# Substitutions in a minibinder against a Kosmotoga HEPN protein

The binder covers a mostly helical surface on the HEPN AbiU2-like domain-containing protein from Kosmotoga, where nonpolar side chains lie among charged ones. All structures and binding effects here are computed rather than measured, and they may be mistaken.

Target sequence: MKLESILKPEAVDAFYRRKTVFTEEIKILNNIVDALEELDDLPVKTALFEIACVRSVKLLLNSGYTFRNLRLFLYGNVLKPFRKKLSSALEKLENKEKELEATIRKVKNFRDHQIVHLDPRFAFEGEKNEGISLKDIKEILEYLQESVRVIFEAEY

Starting minibinder, 86 residues: SSFRDDLAELRRLLRKAARLLDDDDEDDQRYFEVLKDLYKEIAADDDDDDDEDDRRDKSRVAQILRRILEELIEELEEKRRRRHHH

Folding the sequences together gives this model.
């Protein structure tokens, strides 16, 4: 039984709107990562990598269409017989997100400081916000893809 | 569609997004600058580049950027409707 079948009927349209948003965001990020692995043009790769950093944490913010708000939405709208199964699945995802917390924070810092301002203190101090790599983005993408599979595509 | 057509569409979308941007939203402004920088990089060698692999790669990136801009425009239009409705 899919997750939309275990929600309050009035929540189903809002659930599908979220499904569409999350699925498209992850598809776009996956396409960016695939391109970054194949491109040779360094200026293009650099600009695209900055976009990947911004987009990789978009769904992990506190406000907007985010997994945090999606989980809150689901907890508030799941039918009583299915609460335990949903809670168990979402707790596993939350634990995986916590394992990535340092990586996510590193990418958010890069987004905020490296992209918008060539801040001389970060550029010349040697602080390791510059330690962001495509591997970090791929780890986040894997978590996002698993979250979509658990929430939107698995059966309960 | 040709790479020149893709670049022309990107220019159109960039102009549309620029008109919709809220001056007070620093995060959207910063992100838009990164998107403009990507466009500049893929457009820079448009007239001289004989490398088919390079052209193919830039066309692929143009398609990704197009989808990103389309989503940004939709989000900006929604924000504008909410603000003007009240």
């Amino acid at each position: 039984m899919k997750l939309e079948s275990i929600l309050k009927p009035e929540a189903v349209d809002a659930f599908y709107r979220r499904k569409t948003v999350f699925t498209e965001e992850i598809k776009i990020l996956n396409n960016i990562v695939d391109a970054l692995e194949e491109l040779d043009d360094l200026p293009v790769k650099t600009a695209l990598f900055e976009i990947a950093c911004v987009r990789s944490v978009k769904l992990l913010l506190n406000s907007g269409y985010t997994f945090r708000n999606l989980r809150l939405f689901l907890y508030g709208n799941v039918l009583k017989p299915f609460r335990k199964k949903l809670s168990s699945a979402l707790e596993k995802l939350e634990n995986k997100e916590k394992e990535l917390e340092a990586t996510i924070r590193k990418v958010k810092n890069f987004r905020d400081h490296q992209i918008v301002h060539l801040d001389p203190r970060f550029a010349f101090e040697g602080e390791k916000n510059e330690g962001i790599s495509l591997k970090d983005i791929k780890e986040i993408l894997e978590y996002l893809q698993e979250s979509v599979r658990v929430i939107f595509e698995a059966e309960y | 569609s040709s790479f020149r057509d893709d670049l022309a569409e990107l220019r159109r979308l960039l102009r549309k997004a620029a008109r919709l941007l809220d001056d007070d939203d620093e995060d959207d402004q910063r992100y838009f600058e990164v998107l403009k920088d990507l466009y500049k990089e893929i457009a820079a060698d448009d007239d001289d580049d004989d490398d088919e692999d390079d052209r193919r790669d830039k066309s692929r990136v143009a398609q990704i950027l197009r989808r990103i801009l389309e989503e940004l425009i939709e989000e900006l239009e929604e924000k504008r409707r909410r603000r003007h409705h009240h």

The binder meets this surface with its second and third helices. Each variant is made from, and compared with, the working design, meaning the best one so far.

## Tyrosine 31 to methionine

What happens when the second helix takes the substitution tyrosine 31 to methionine?

Predicted affinity decreases sharply. Tyr31 rests against the target's Val54 and hydrogen-bonds to its Arg55, whereas the variant cannot be placed reliably on the target. Methionine has no hydroxyl, so the starting design may depend on that hydrogen bond.

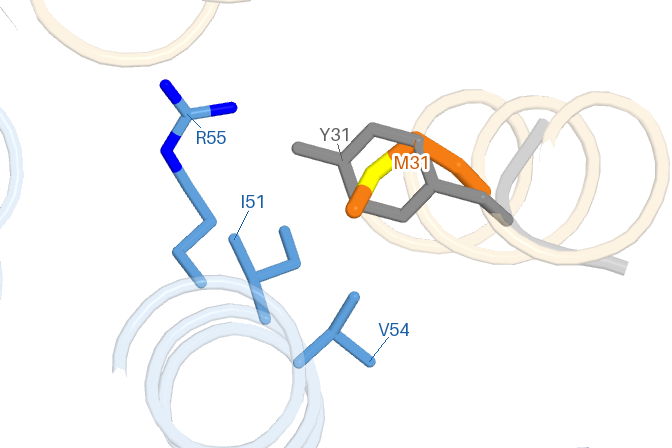
Tyrosine 31 (gray) to methionine (orange), with target Ile51, Val54 and Arg55 in blue. Dashes in these pictures mark polar contacts in a single prediction; only those that persist from model to model count as bonds in the text.

## Leucine 38 to phenylalanine

How does leucine 38 to phenylalanine, farther along the same helix, fare?

The variant is predicted to bind far more weakly. Leu38 nestles among target Ala47, Leu48 and Ile51, and with phenylalanine no dependable complex emerges. Both side chains are nonpolar, which suggests that the rigid ring is too bulky here.

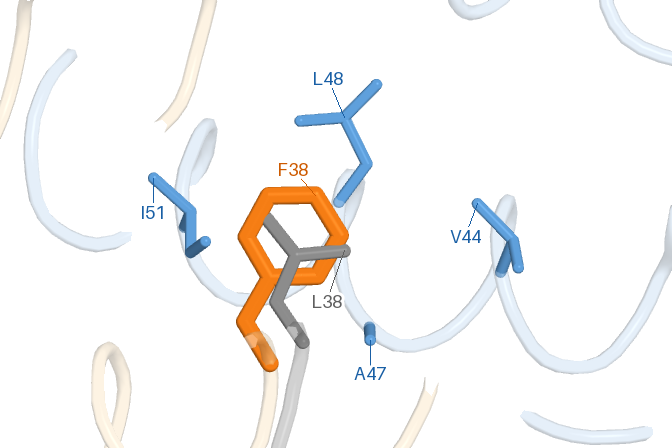
Leucine 38 to phenylalanine, beside target Ala47, Leu48 and Ile51.

## Glutamate 75 to serine

On the third helix, what follows from changing glutamate 75 to serine?

This is computed to be strongly unfavorable. Glu75 forms a salt bridge with target Lys58 while lying near the like-charged target Glu25. Serine carries no charge, and the binder's placement becomes uncertain, so the lost attraction may outweigh any relief from repulsion.

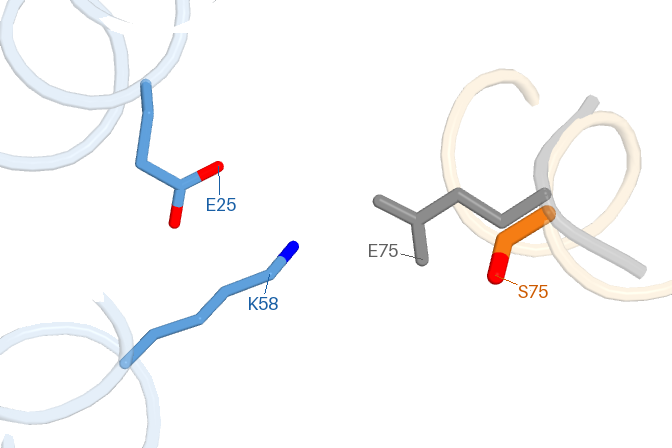
Glutamate 75 to serine, with target Glu25 and Lys58.

## Arginine 30 to tryptophan

What does arginine 30 to tryptophan do on the second helix?

Predicted affinity increases greatly, and this becomes the working design. Arg30 only grazes target Asp112. Trp30 lies against target Val54, Phe110, Arg111 and Gln114 and hydrogen-bonds to the backbone of that glutamine. Its broad ring probably buries surface that arginine leaves open.

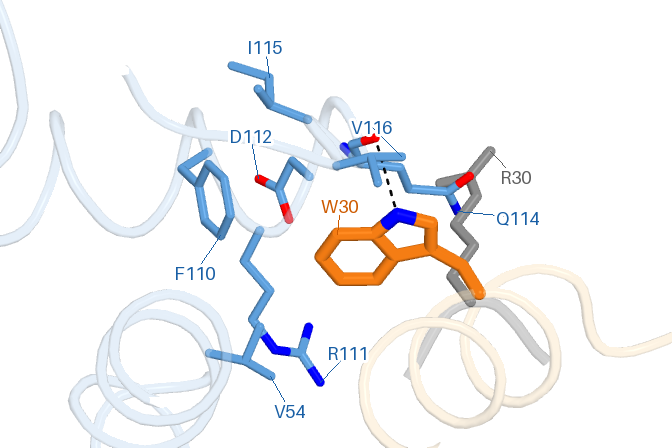
Arginine 30 to tryptophan, among target Val54, Phe110, Arg111, Asp112 and Gln114.

## Tryptophan 30 to leucine, leucine 38 to arginine, arginine 67 to phenylalanine

What comes of combining tryptophan 30 to leucine, leucine 38 to arginine and arginine 67 to phenylalanine?

Together they are expected to hurt badly, and no trustworthy bound arrangement appears. The variant gives up the tryptophan ring and the salt bridge from third-helix Arg67 to target Glu24. It also puts a charge where Leu38 meets nonpolar side chains, a plausible cause that cannot be separated from the others.

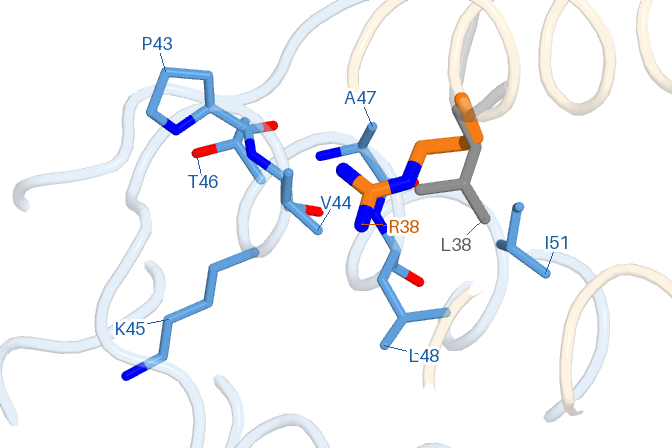
Leucine 38 to arginine, with the variant laid onto the earlier pose near target Ala47, Leu48 and Ile51.

## Tryptophan 30 to valine

How does tryptophan 30 to valine compare with the working design?

It is predicted to bind more weakly, so Trp30 stays. Val30 touches target Ile115 in place of the ring's wider contacts and its hydrogen bond to the target backbone. The short side chain probably covers too little when nothing else changes.

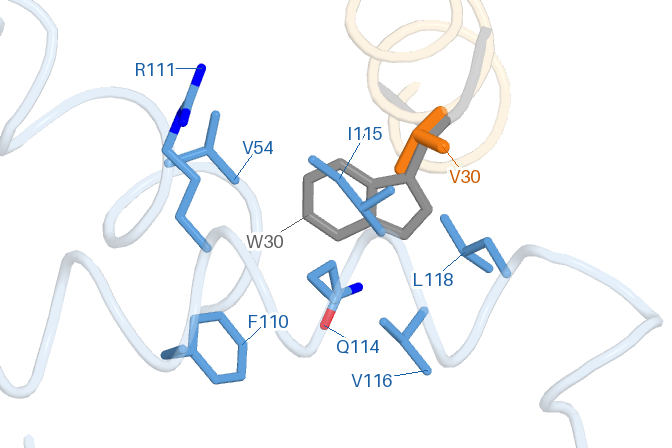
Tryptophan 30 to valine, with target Val54, Phe110, Arg111, Gln114 and Ile115.

## Tryptophan 30 to glutamine, valine 34 to leucine, leucine 35 to tyrosine

What if the second helix takes tryptophan 30 to glutamine, valine 34 to leucine and leucine 35 to tyrosine at once?

Predicted affinity increases, and all three pass into the working design. Gln30 merely brushes target Gln114 and Ile115, giving up tryptophan's packing. Leu34 meets target Val54, where Val34 meets target Ile51. Tyr35 keeps leucine's contact with Ile51 and adds a hydrogen bond to target Arg55.

Elsewhere, binder Tyr31 loses its own hydrogen bond to Arg55, and binder Asp27 gains a salt bridge with target Arg111. The rearranged contacts seem to more than repay the lost ring, though no single substitution can be credited.

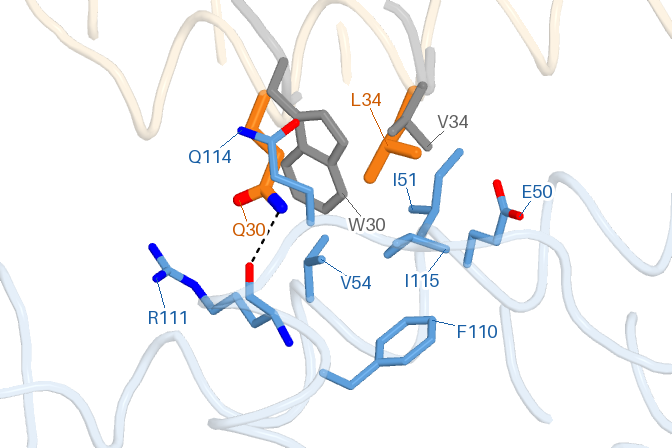
Tryptophan 30 to glutamine and valine 34 to leucine, near target Ile51, Val54, Gln114 and Ile115.

## Lysine 58 to arginine

What is the effect of changing the binder's lysine 58 to arginine, on the third helix?

Predicted affinity is about the same, and lysine stays. It makes only glancing contact with target Asp41 and Val44, while arginine forms a salt bridge with Asp41. The cost of drawing both charges away from water may cancel the attraction.

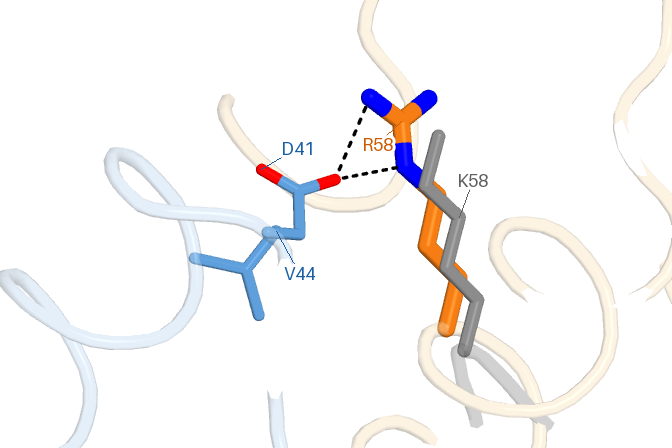
Binder lysine 58 to arginine, beside target Asp41 and Val44.

## Tyrosine 31 to methionine, aspartate 54 to threonine, arginine 67 to proline

Where do tyrosine 31 to methionine, aspartate 54 to threonine and arginine 67 to proline leave the design?

The set is computed to be roughly neutral and is not kept. Met31 preserves the contact with target Val54. On the third helix, Thr54 removes a negative charge near target Asp41, Pro67 loses the salt bridge to target Glu24, and binder Lys58 settles against target Val44.

Methionine may be tolerated now because Tyr35 has taken over the hydrogen bond to target Arg55, although gains and losses could also be cancelling.

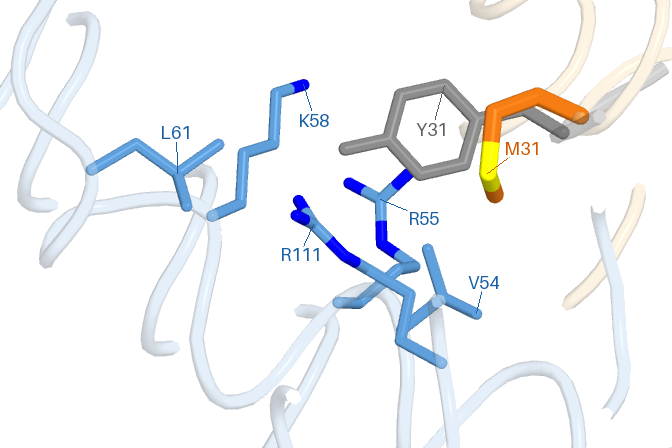
Tyrosine 31 to methionine, with target Val54, Arg55 and Arg111.

## Leucine 34 to tyrosine, leucine 38 to tyrosine, glutamate 71 to phenylalanine

How does the interface respond to leucine 34 to tyrosine, leucine 38 to tyrosine and glutamate 71 to phenylalanine?

Predicted affinity decreases steeply, and the binder has no well-defined position. The two leucines cover target Ala47, Leu48, Ile51 and Val54, while third-helix Glu71 pairs with target Arg55 and Lys58. Crowding at position 38 would fit the earlier phenylalanine result, but any of the three may contribute.

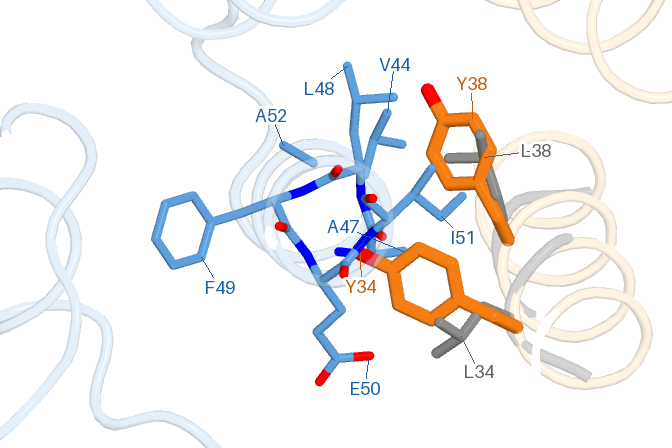
Leucine 38 to tyrosine and leucine 34 to tyrosine, with the variant laid onto the earlier pose near target Ala47, Leu48 and Ile51.

## Histidine 85 to asparagine

What does histidine 85 to asparagine do at the end of the third helix?

The variant is predicted to bind about as tightly, and the working design stands. Neither residue makes lasting contact with the target, which likely explains the result.

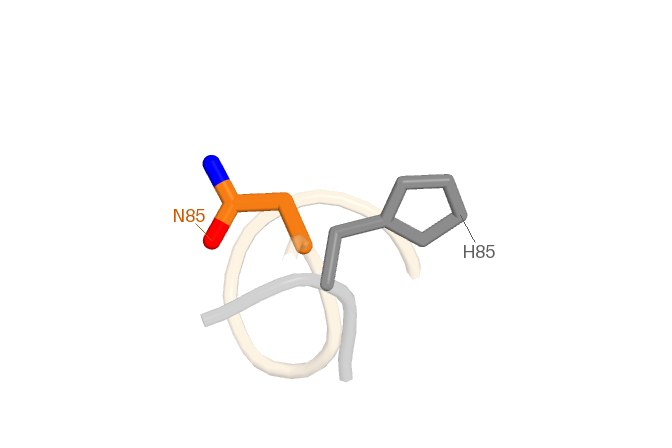
Histidine 85 to asparagine, with no target residue near enough to draw.

## Glutamate 71 to serine

What results from changing glutamate 71 to serine?

Predicted affinity hardly moves, and Glu71 is retained. Serine gives up the salt bridges to target Arg55 and Lys58 and only skims target Glu24 and Ile28. It also removes a like charge near target Glu25, and the binder's own Lys58 gains contact with target Val44, so the changes may balance.

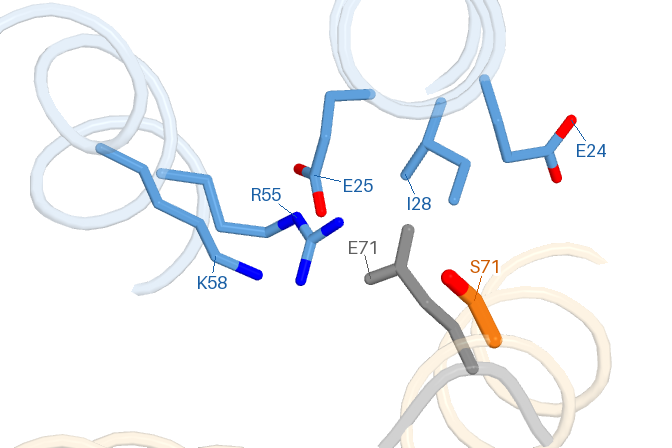
Glutamate 71 to serine, among target Glu24, Glu25, Ile28, Arg55 and Lys58.

## Tyrosine 31 to aspartate, leucine 34 to valine, isoleucine 64 to lysine

How does a variant with tyrosine 31 to aspartate, leucine 34 to valine and isoleucine 64 to lysine fare?

It is computed to be highly unfavorable. In the working design, Tyr31 and Leu34 cover target Val54, and third-helix Ile64 lies against target Asn31 and Ile32. The variant docks differently: Asp31 meets target Ser63, Gly64 and Asn69, Val34 touches target Leu72 and Phe73, and Lys64 pairs with target Glu94. Charges at two packing positions may drive the binder from its original site.

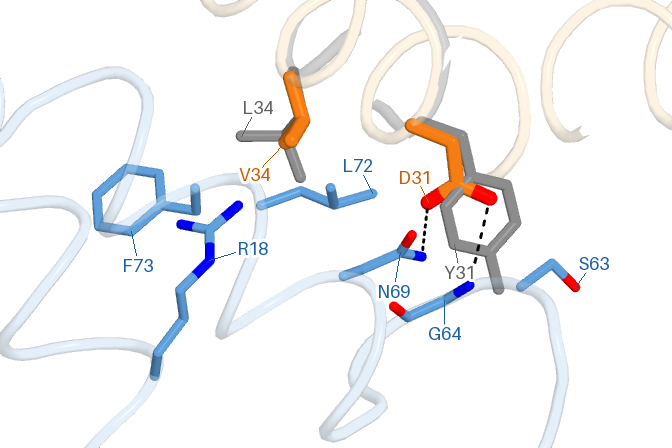
Leucine 34 to valine and tyrosine 31 to aspartate, with the old binder laid onto the new pose near target Ser63, Gly64, Asn69, Leu72 and Phe73.

## Glutamate 71 to proline

What happens with glutamate 71 to proline?

This substitution is expected to hurt. Pro71 has no stable target contact to replace the salt bridges with target Arg55 and Lys58. Serine loses those too at no clear cost, so the likelier cause is proline disturbing the helix at this point.

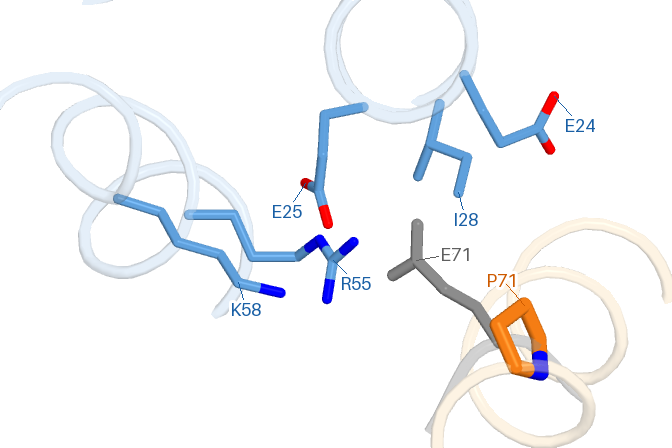
Glutamate 71 to proline, near target Glu25, Arg55 and Lys58.

## Arginine 67 to asparagine

How does arginine 67 to asparagine compare?

Predicted affinity is essentially unchanged, so Arg67 remains. Arginine leans on target Glu24 and forms a salt bridge with it, while asparagine holds no persistent contact. That pairing appears to add little.

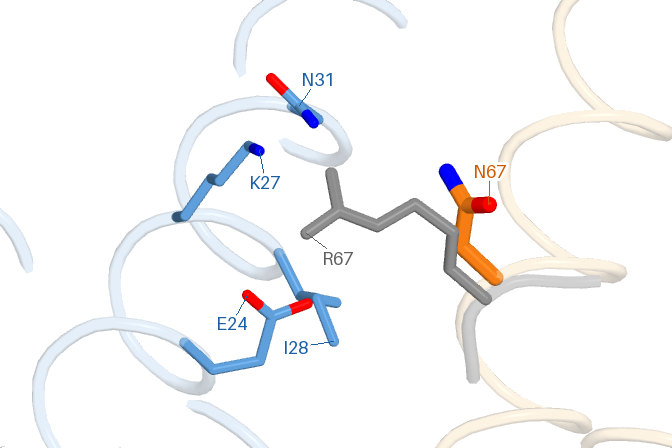
Arginine 67 to asparagine, with target Glu24, Lys27, Ile28 and Asn31.

## The final design and what the target favors

The best design carries arginine 30 to glutamine, valine 34 to leucine and leucine 35 to tyrosine. It is predicted to bind far more tightly than the start, and its interface is modelled with confidence.

Final sequence: SSFRDDLAELRRLLRKAARLLDDDDEDDQQYFELYKDLYKEIAADDDDDDDEDDRRDKSRVAQILRRILEELIEELEEKRRRRHHH

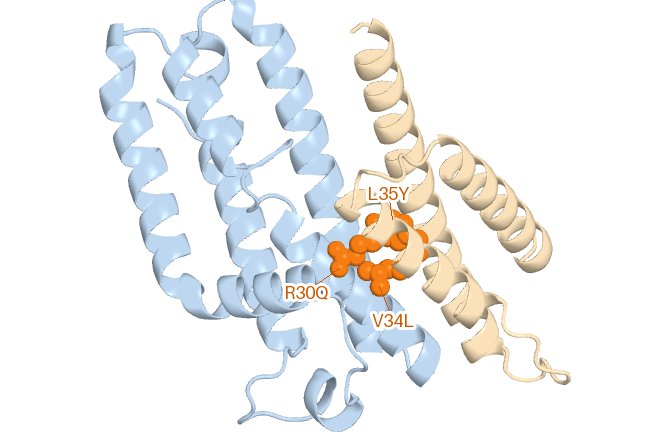
The final complex, with the target pale blue, the binder pale orange and side chains that differ from the start as orange spheres.

The predictions favor a closely fitted nonpolar core. On the binder's second helix, Leu38 sits against target Ala47, Leu48 and Ile51, Tyr35 also meets Ile51, and Tyr31 and Leu34 cover target Val54. On the third helix, Val61, Ile64 and Ile68 extend the packing over target Leu39, Val44, Ile32 and Ile28.

A tyrosine hydrogen bond to target Arg55, from binder position 31 or 35, appears valuable. Tryptophan is favored over arginine or valine at position 30 in the starting context, but glutamine together with Leu34 and Tyr35 does better still.

Salt bridges from binder positions 58, 67 and 71 seem to matter little, although the starting design is predicted to depend on Glu75. The predictions argue against an aromatic ring at position 38 and proline at 71. Less certainly, because they occur only in combinations, charges at positions 31, 38 and 64 are also disfavored.